User: An arginine on a strand of my target, the PH domain of human pleckstrin homology domain-containing family B member 1, sits between two light-chain loops in the model of an antibody Fv.

Target: ALVRGGWLWRQSSILRRWKRNWFALWLDGTLGYYHDETAQDEEDRVLIHFNVRDIKIGPECHDVQPPEGRSRDGLLTVNLREGGRLHLCAETKDDALAWKTALLEANS

Starting Fv: VH: EVQLVQSGAEVKKPGSSVKVSCKASGGNFRRYVISWVRQAPGQGLEWMGGINLDEGGANYAQKFQGRVTITADESTSTAYMELSSLRSEDTAVYYCARQRIGKNDVRSWGQGTLVTVSS VL: NFMLTQPHSVSESPGKTVTISCTRSSGHIAVNYIYWYQQRPGSAPTTVIYRDNKRPSGVPDRFSGSIDSSSNSASLTISGLKTEDEADYYCQSIRILFLLEVFGGGTKLTVL

Numbering is sequential along each chain. How should I read comparisons between variants?

Expert: The structures and all effects on binding come from a prediction model, so they are plausible estimates and not measurements. Each design is compared with the parent sequence, the best one up to that point.

User: What happens with light G27A and L97N?

Expert: Light Gly27 in CDR-L1 grazes target Glu82. Light Leu97 in CDR-L3 has a backbone hydrogen bond to target Ser13 and rests against target Tyr33, Glu43 and Asp44. Predicted affinity is about the same, so the parent sequence stays. Ala27 leans on Glu82, while Asn97 keeps the backbone bond and hydrogen-bonds to target Tyr33, perhaps offsetting the lost packing.

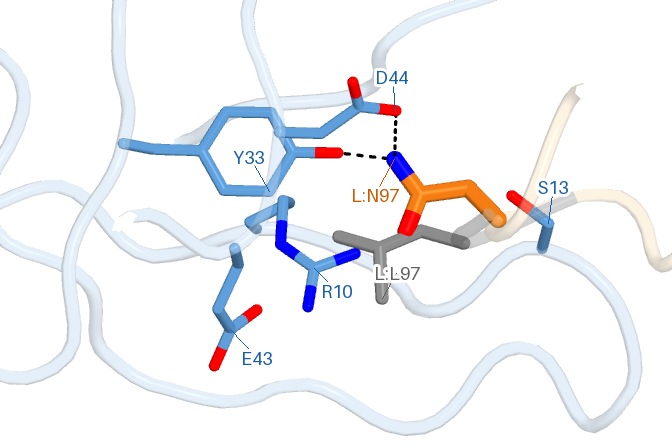
Light L97N near target Ser13, Tyr33 and Asp44, with the old side chain gray, the new one orange and target residues blue. In every panel, a dashed line is a polar contact in that particular model; only those that persist from model to model count as bonds in the text.

User: And heavy E55F with light L99V?

Expert: Heavy Glu55 in CDR-H2 forms salt bridges with target Arg10 and Lys19 and contacts Ser12 and Ser13. Light Leu99 lies against target Ile14. The design scores far below the parent sequence and has no reliable pose. Phenylalanine cannot pair with those positive charges, a likely cause, though Val99 may contribute.

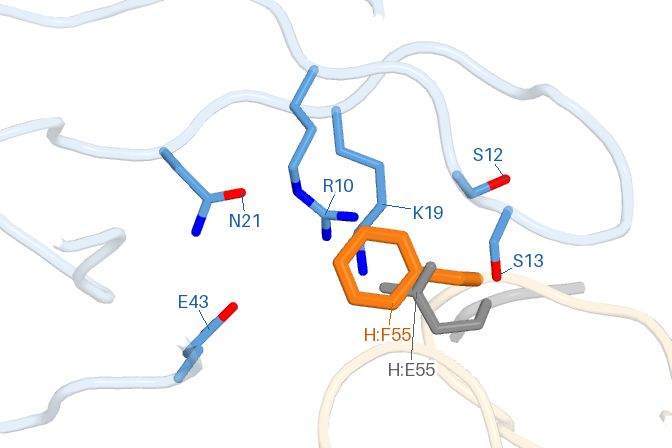
Heavy E55F laid onto the parent pose, near target Arg10, Ser12 and Lys19.

User: What about heavy G57F and G102K?

Expert: Heavy Gly57 brushes target Ile14, and heavy Gly102 in CDR-H3 skims target Asp41, Glu42 and Glu43. This pair is predicted to bind far worse, and its placement is uncertain. Lysine might seem suited to that acidic stretch, but either glycine may sit where a large side chain cannot fit.

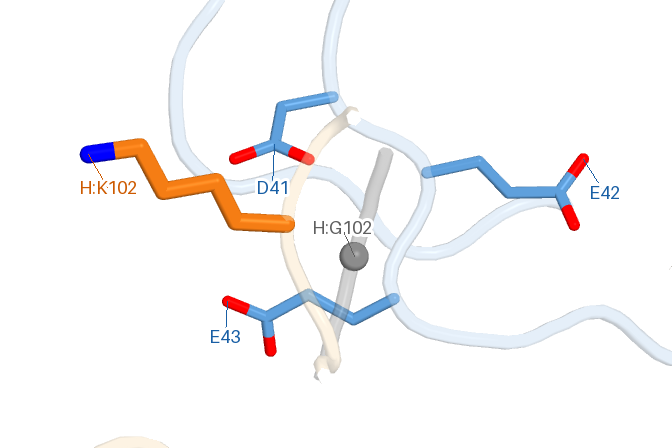
Heavy G102K laid onto the parent pose, beside target Asp41, Glu42 and Glu43.

User: Suppose heavy E55F comes with light G27N.

Expert: Heavy Glu55 bridges to target Arg10 and Lys19, whereas light Gly27 only just reaches target Glu82. Predicted affinity is far lower, without a dependable pose. Both designs containing E55F fare similarly, which points toward the lost glutamate without isolating it.

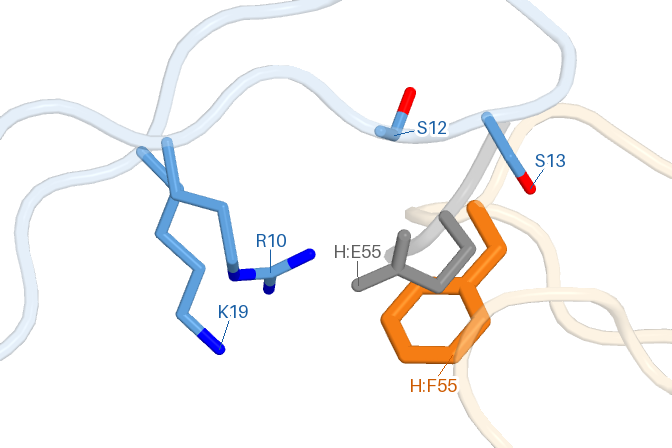
Heavy E55F with target Arg10, Ser12, Ser13 and Lys19.

User: How about heavy D54G with light A30V and V31K?

Expert: Heavy Asp54 and light Ala30 make backbone hydrogen bonds to target Lys19 and Arg45, respectively. Light Val31 nestles against target Phe50 and Asn51. The design scores far below the parent sequence, and no clear binding arrangement emerges. Removing an acid near Lys19 or adding a lysine near Arg45 could be unfavorable, but the effects cannot be separated.

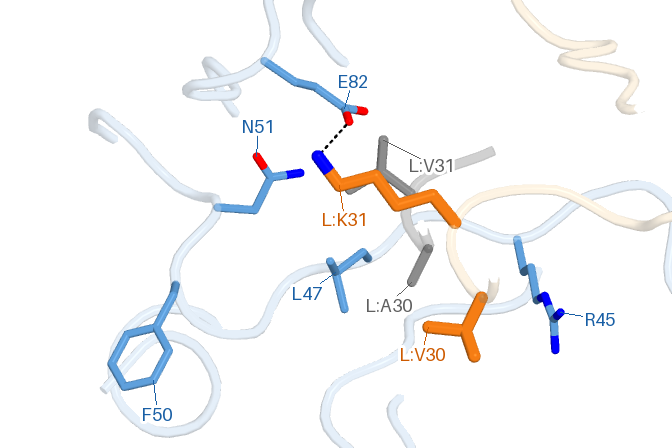
Light V31K and A30V near target Arg45, Phe50 and Asn51.

User: What do heavy R30K, heavy D105S and light N32S do?

Expert: Neither heavy residue contacts the target consistently, and light Asn32 grazes target Arg45. The design is predicted to bind better and becomes the parent sequence. The new residues add no contacts themselves. Elsewhere, light His28 gains a backbone hydrogen bond to target Glu82, and heavy Arg31 loses its salt bridge to target Glu43. These contacts do not clearly explain the gain.

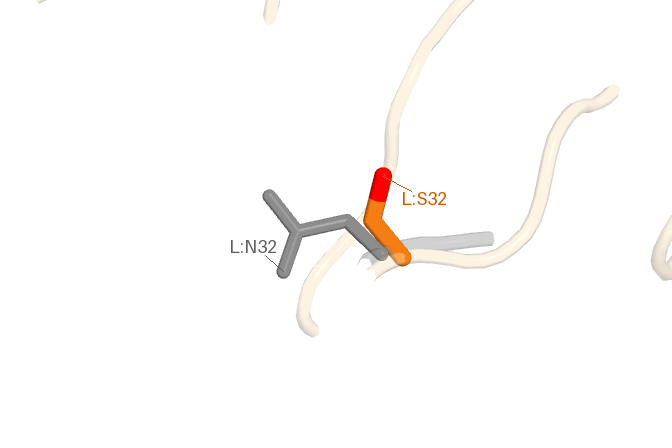
Light N32S, with no target residue close enough to be drawn.

User: And heavy R31Y with light F98L?

Expert: Heavy Arg31 in CDR-H1 pairs with target Asp41, and light Phe98 lightly touches target Ser13 and Leu80. Predicted affinity is lower. Tyr31 merely brushes target His35, and Leu98 no longer reaches Leu80. The missing charge pair, the smaller hydrophobic side chain or both may be responsible.

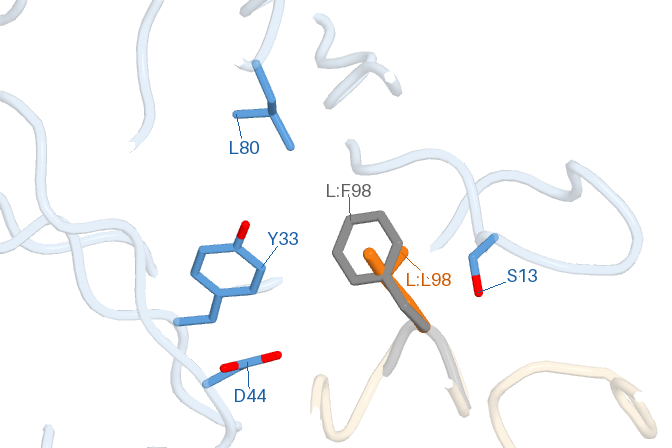
Light F98L near target Ser13, Tyr33 and Leu80.

User: What about heavy G56V, I101H and K103Y?

Expert: Heavy Gly56 skims target Ile14 and Leu15, heavy Ile101 rests on target Glu43, and heavy Lys103 holds target Asp41 through packing and a backbone hydrogen bond. This design scores below the parent sequence. Val56 meets Ile14 and Tyr103 shifts to target Glu42 through Asp44, but His101 hardly reaches Glu43. Several light-chain contacts also disappear, so the rearrangement seems to cost more than it supplies.

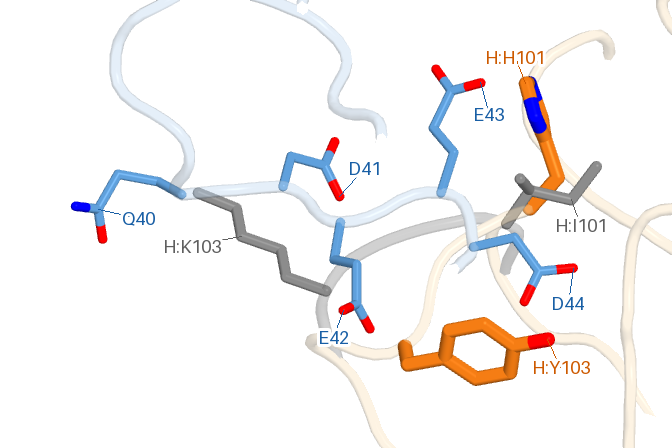
Heavy K103Y and I101H along target Gln40 through Asp44.

User: How does heavy E55V fare with light S32Y and D52E?

Expert: Heavy Glu55 pairs with target Arg10 and Lys19. Light Ser32 grazes target Arg45, which forms a salt bridge with light Asp52 in CDR-L2. The combination is predicted to bind far worse. Glu52 preserves that bridge and Tyr32 adds a backbone bond to Arg45, but Val55 has only a backbone bond to target Arg17. Losing both Glu55 salt bridges is the likeliest explanation.

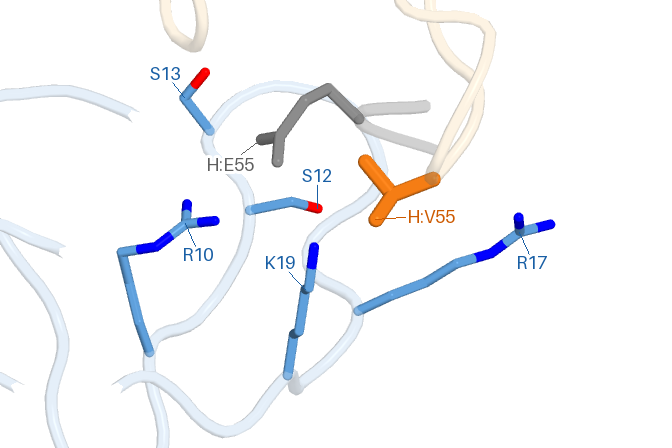
Heavy E55V near target Arg10, Arg17 and Lys19.

User: What follows from heavy G57E and light Y33F?

Expert: Heavy Gly57 brushes target Ile14, while light Tyr33 hydrogen-bonds to target Glu42 and lies against Arg45. Predicted affinity is far higher, making this the parent sequence. Glu57 hydrogen-bonds to target Ser12 and the backbone of Ser13, Ile14 and Leu15. Phe33 keeps the Arg45 packing without the hydroxyl's bond. Heavy Arg31 and Asp54 gain salt bridges to target Glu43 and Lys19, respectively. A carboxylate suits a loop's exposed backbone amides, although either substitution could drive the gain.

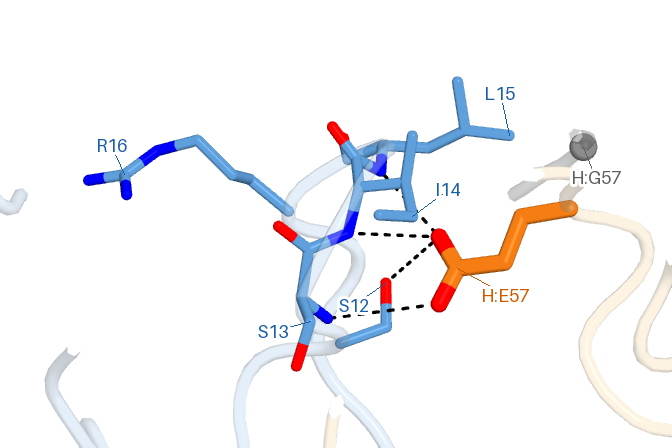
Heavy G57E beside target Ser12, Ser13, Ile14 and Leu15.

User: And heavy E55D with G102K?

Expert: Heavy Glu55 bridges to target Arg10 and Lys19 and has a backbone bond to Arg17. Heavy Gly102 skims target Asp41 through Glu43. The design scores far below the parent sequence, with no trustworthy pose. Aspartate retains the charge with less reach, but G102K also appears in an earlier large drop and could account for this one.

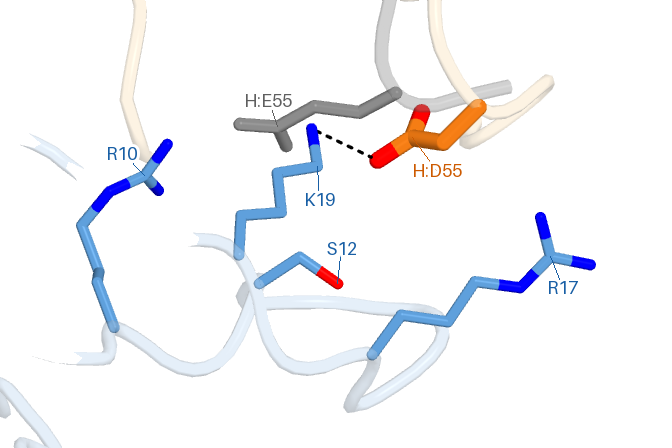
Heavy E55D with target Arg10, Ser12, Arg17 and Lys19.

User: What about heavy E57D with light V31Q and F33M?

Expert: Heavy Glu57 bonds to target Ser12 through Leu15, light Val31 touches target Phe50 and Asn51, and light Phe33 covers target Arg45. Predicted affinity is lower. Asp57 keeps the same contacts, Gln31 reaches target Leu47, Asn51 and Glu82, and Met33 lies on target Asp44 and Arg45. Light Ala30 and Leu97 each lose a backbone hydrogen bond, suggesting that the light chain sits less well.

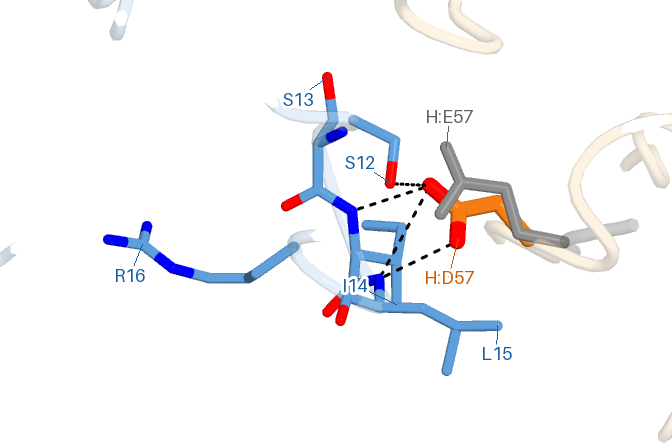
Heavy E57D beside target Ser12 through Arg16.

User: Suppose the substitutions are heavy E57G, heavy Q99L and light R95S.

Expert: Heavy Glu57 has its hydrogen bonds to target Ser12 through Leu15, heavy Gln99 has no stable target contact, and light Arg95 grazes target Asp44, Asn51 and Leu80. The design scores above the parent sequence and replaces it. Gly57 gives up those bonds, Leu99 stays off the target, and Ser95 just brushes Asp44. The contacts leave the gain unexplained, but the Glu57 network appears dispensable in this combination.

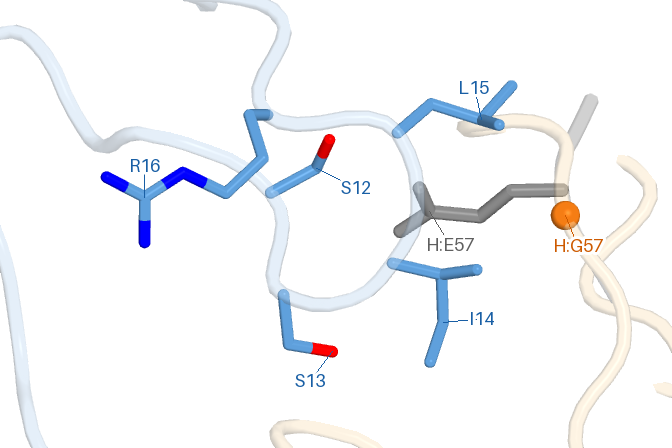
Heavy E57G near target Ser12, Ile14 and Leu15.

User: What happens with heavy D54T and G102F?

Expert: Heavy Asp54 pairs with target Lys19 while sitting near the like charge of Glu43, and heavy Gly102 skims target Asp41 through Glu43. This design is predicted to bind far worse. Thr54 loses the salt bridge. Phe102 presses against target His35, Asp41 and Glu43, while heavy Arg31 and Lys103 lose their bonds to Asp41. The ring may displace more useful polar contacts.

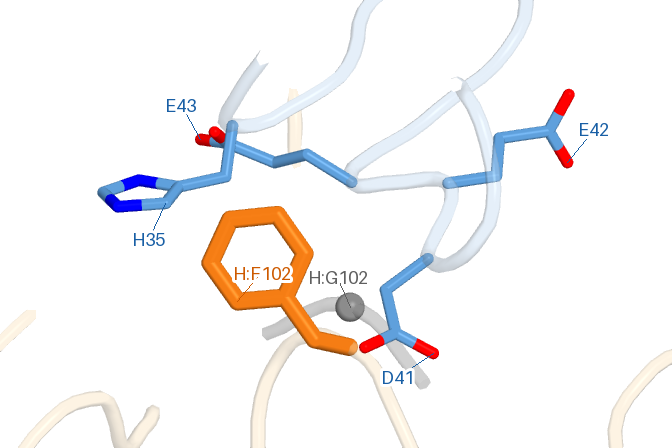
Heavy G102F among target His35, Asp41, Glu42 and Glu43.

User: And heavy E55N with light I96W?

Expert: Heavy Glu55 pairs with target Arg10 and Lys19, and light Ile96 meets target Asp44 through packing and a backbone hydrogen bond. Predicted affinity is far lower, and the pose is unresolved. Neutral asparagine cannot replace the salt bridges, consistent with the other position 55 designs, though tryptophan's bulk may also interfere.

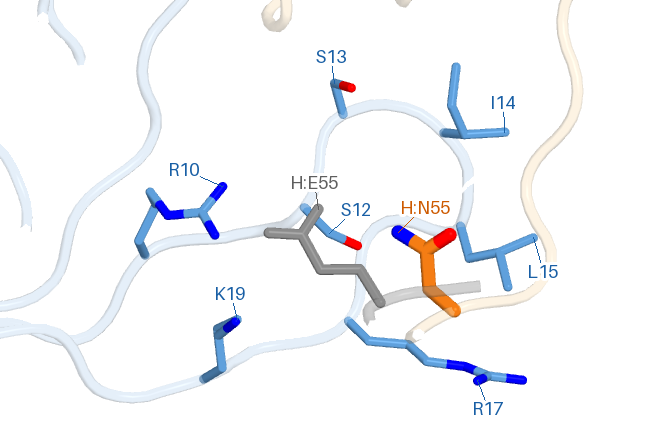
Heavy E55N laid onto the parent pose, near target Arg10, Ser12 and Lys19.

User: How about heavy K103R with light F33Y and S95R?

Expert: Heavy Lys103 holds target Asp41, light Phe33 rests on target Arg45, and light Ser95 grazes target Asp44. The design scores below the parent sequence. Arg103 retains the Asp41 contacts, light Tyr33 hydrogen-bonds to target Glu42 and Arg45, and Arg95 bridges to target Asp44 and Glu82. Heavy Asp54, however, loses its salt bridge to target Lys19. The added polar contacts may not repay that loss and the cost of shedding water.

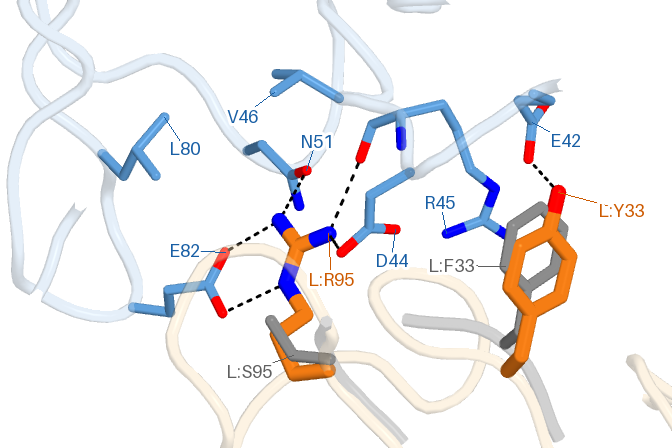
Light F33Y and S95R near target Glu42, Asp44, Arg45 and Glu82.

User: What about heavy G102Y with light S32K and L97A?

Expert: Heavy Gly102 skims target Asp41 through Glu43, and light Ser32 brushes target Arg45. Light Leu97 lies against target Tyr33 and Leu86, with backbone bonds to Ser13 and Asp44. The design is predicted to bind far worse. Tyr102 hydrogen-bonds to target Lys19 and Glu43, but heavy Arg31 and Lys103 lose their Asp41 bonds, as with Phe102. Lys32 makes no lasting contact, and Ala97 keeps its backbone bonds but loses Leu86. Crowding at heavy position 102 is again plausible, though not isolated.

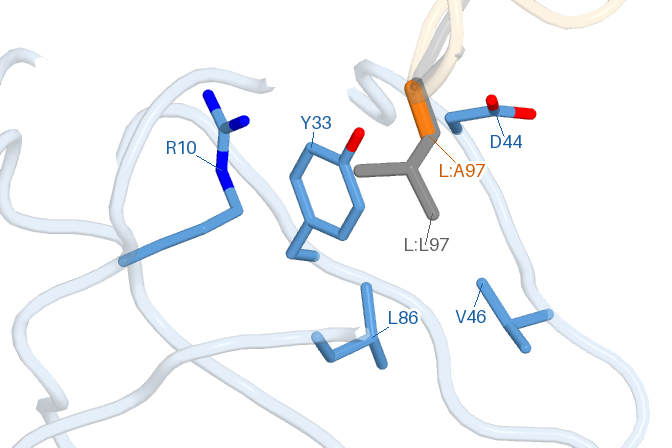
Light L97A near target Tyr33, Asp44 and Leu86.

User: Which design ranks highest overall?

Expert: It carries heavy R30K, Q99L and D105S with light N32S, Y33F and R95S, and heavy position 57 is back to glycine. Its predicted affinity is far higher than the starting Fv's, and its interface is modelled with confidence.

Its sequence: VH: EVQLVQSGAEVKKPGSSVKVSCKASGGNFKRYVISWVRQAPGQGLEWMGGINLDEGGANYAQKFQGRVTITADESTSTAYMELSSLRSEDTAVYYCARLRIGKNSVRSWGQGTLVTVSS VL: NFMLTQPHSVSESPGKTVTISCTRSSGHIAVSFIYWYQQRPGSAPTTVIYRDNKRPSGVPDRFSGSIDSSSNSASLTISGLKTEDEADYYCQSISILFLLEVFGGGTKLTVL

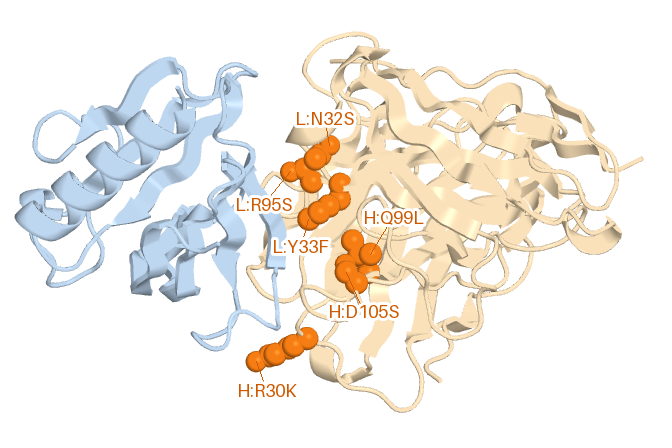
The whole complex, with the target pale blue, the binder pale orange and side chains that differ from the start as orange spheres.

User: What does this target want from a binder?

Expert: The predictions favor acids in CDR-H2, with heavy Glu55 facing target Arg10 and Lys19 and heavy Asp54 also pairing with Lys19. Basic side chains suit the target's acidic loop: heavy Arg31, Arg100 and Lys103 gather at target Asp41, and light Arg51 meets target Glu42. Beside them, heavy Ile101 rests on target Glu43.

Around target Arg45, the favored arrangement is an acid at light 52, phenylalanine at light 33 and a backbone bond from light Ala30. Hydrophobic light Val31, Ile96, Leu97 and Phe98 cover target Leu47, Asp44, Tyr33 and Leu80, respectively, though asparagine at light 97 appears tolerated in the starting background.

The predictions argue most strongly against replacing heavy Glu55 or putting a large side chain at heavy Gly102. Every such design scores far below its parent sequence, albeit always with other substitutions present. They also favor preserving the existing charge pairs and backbone bonds over simply adding contacts.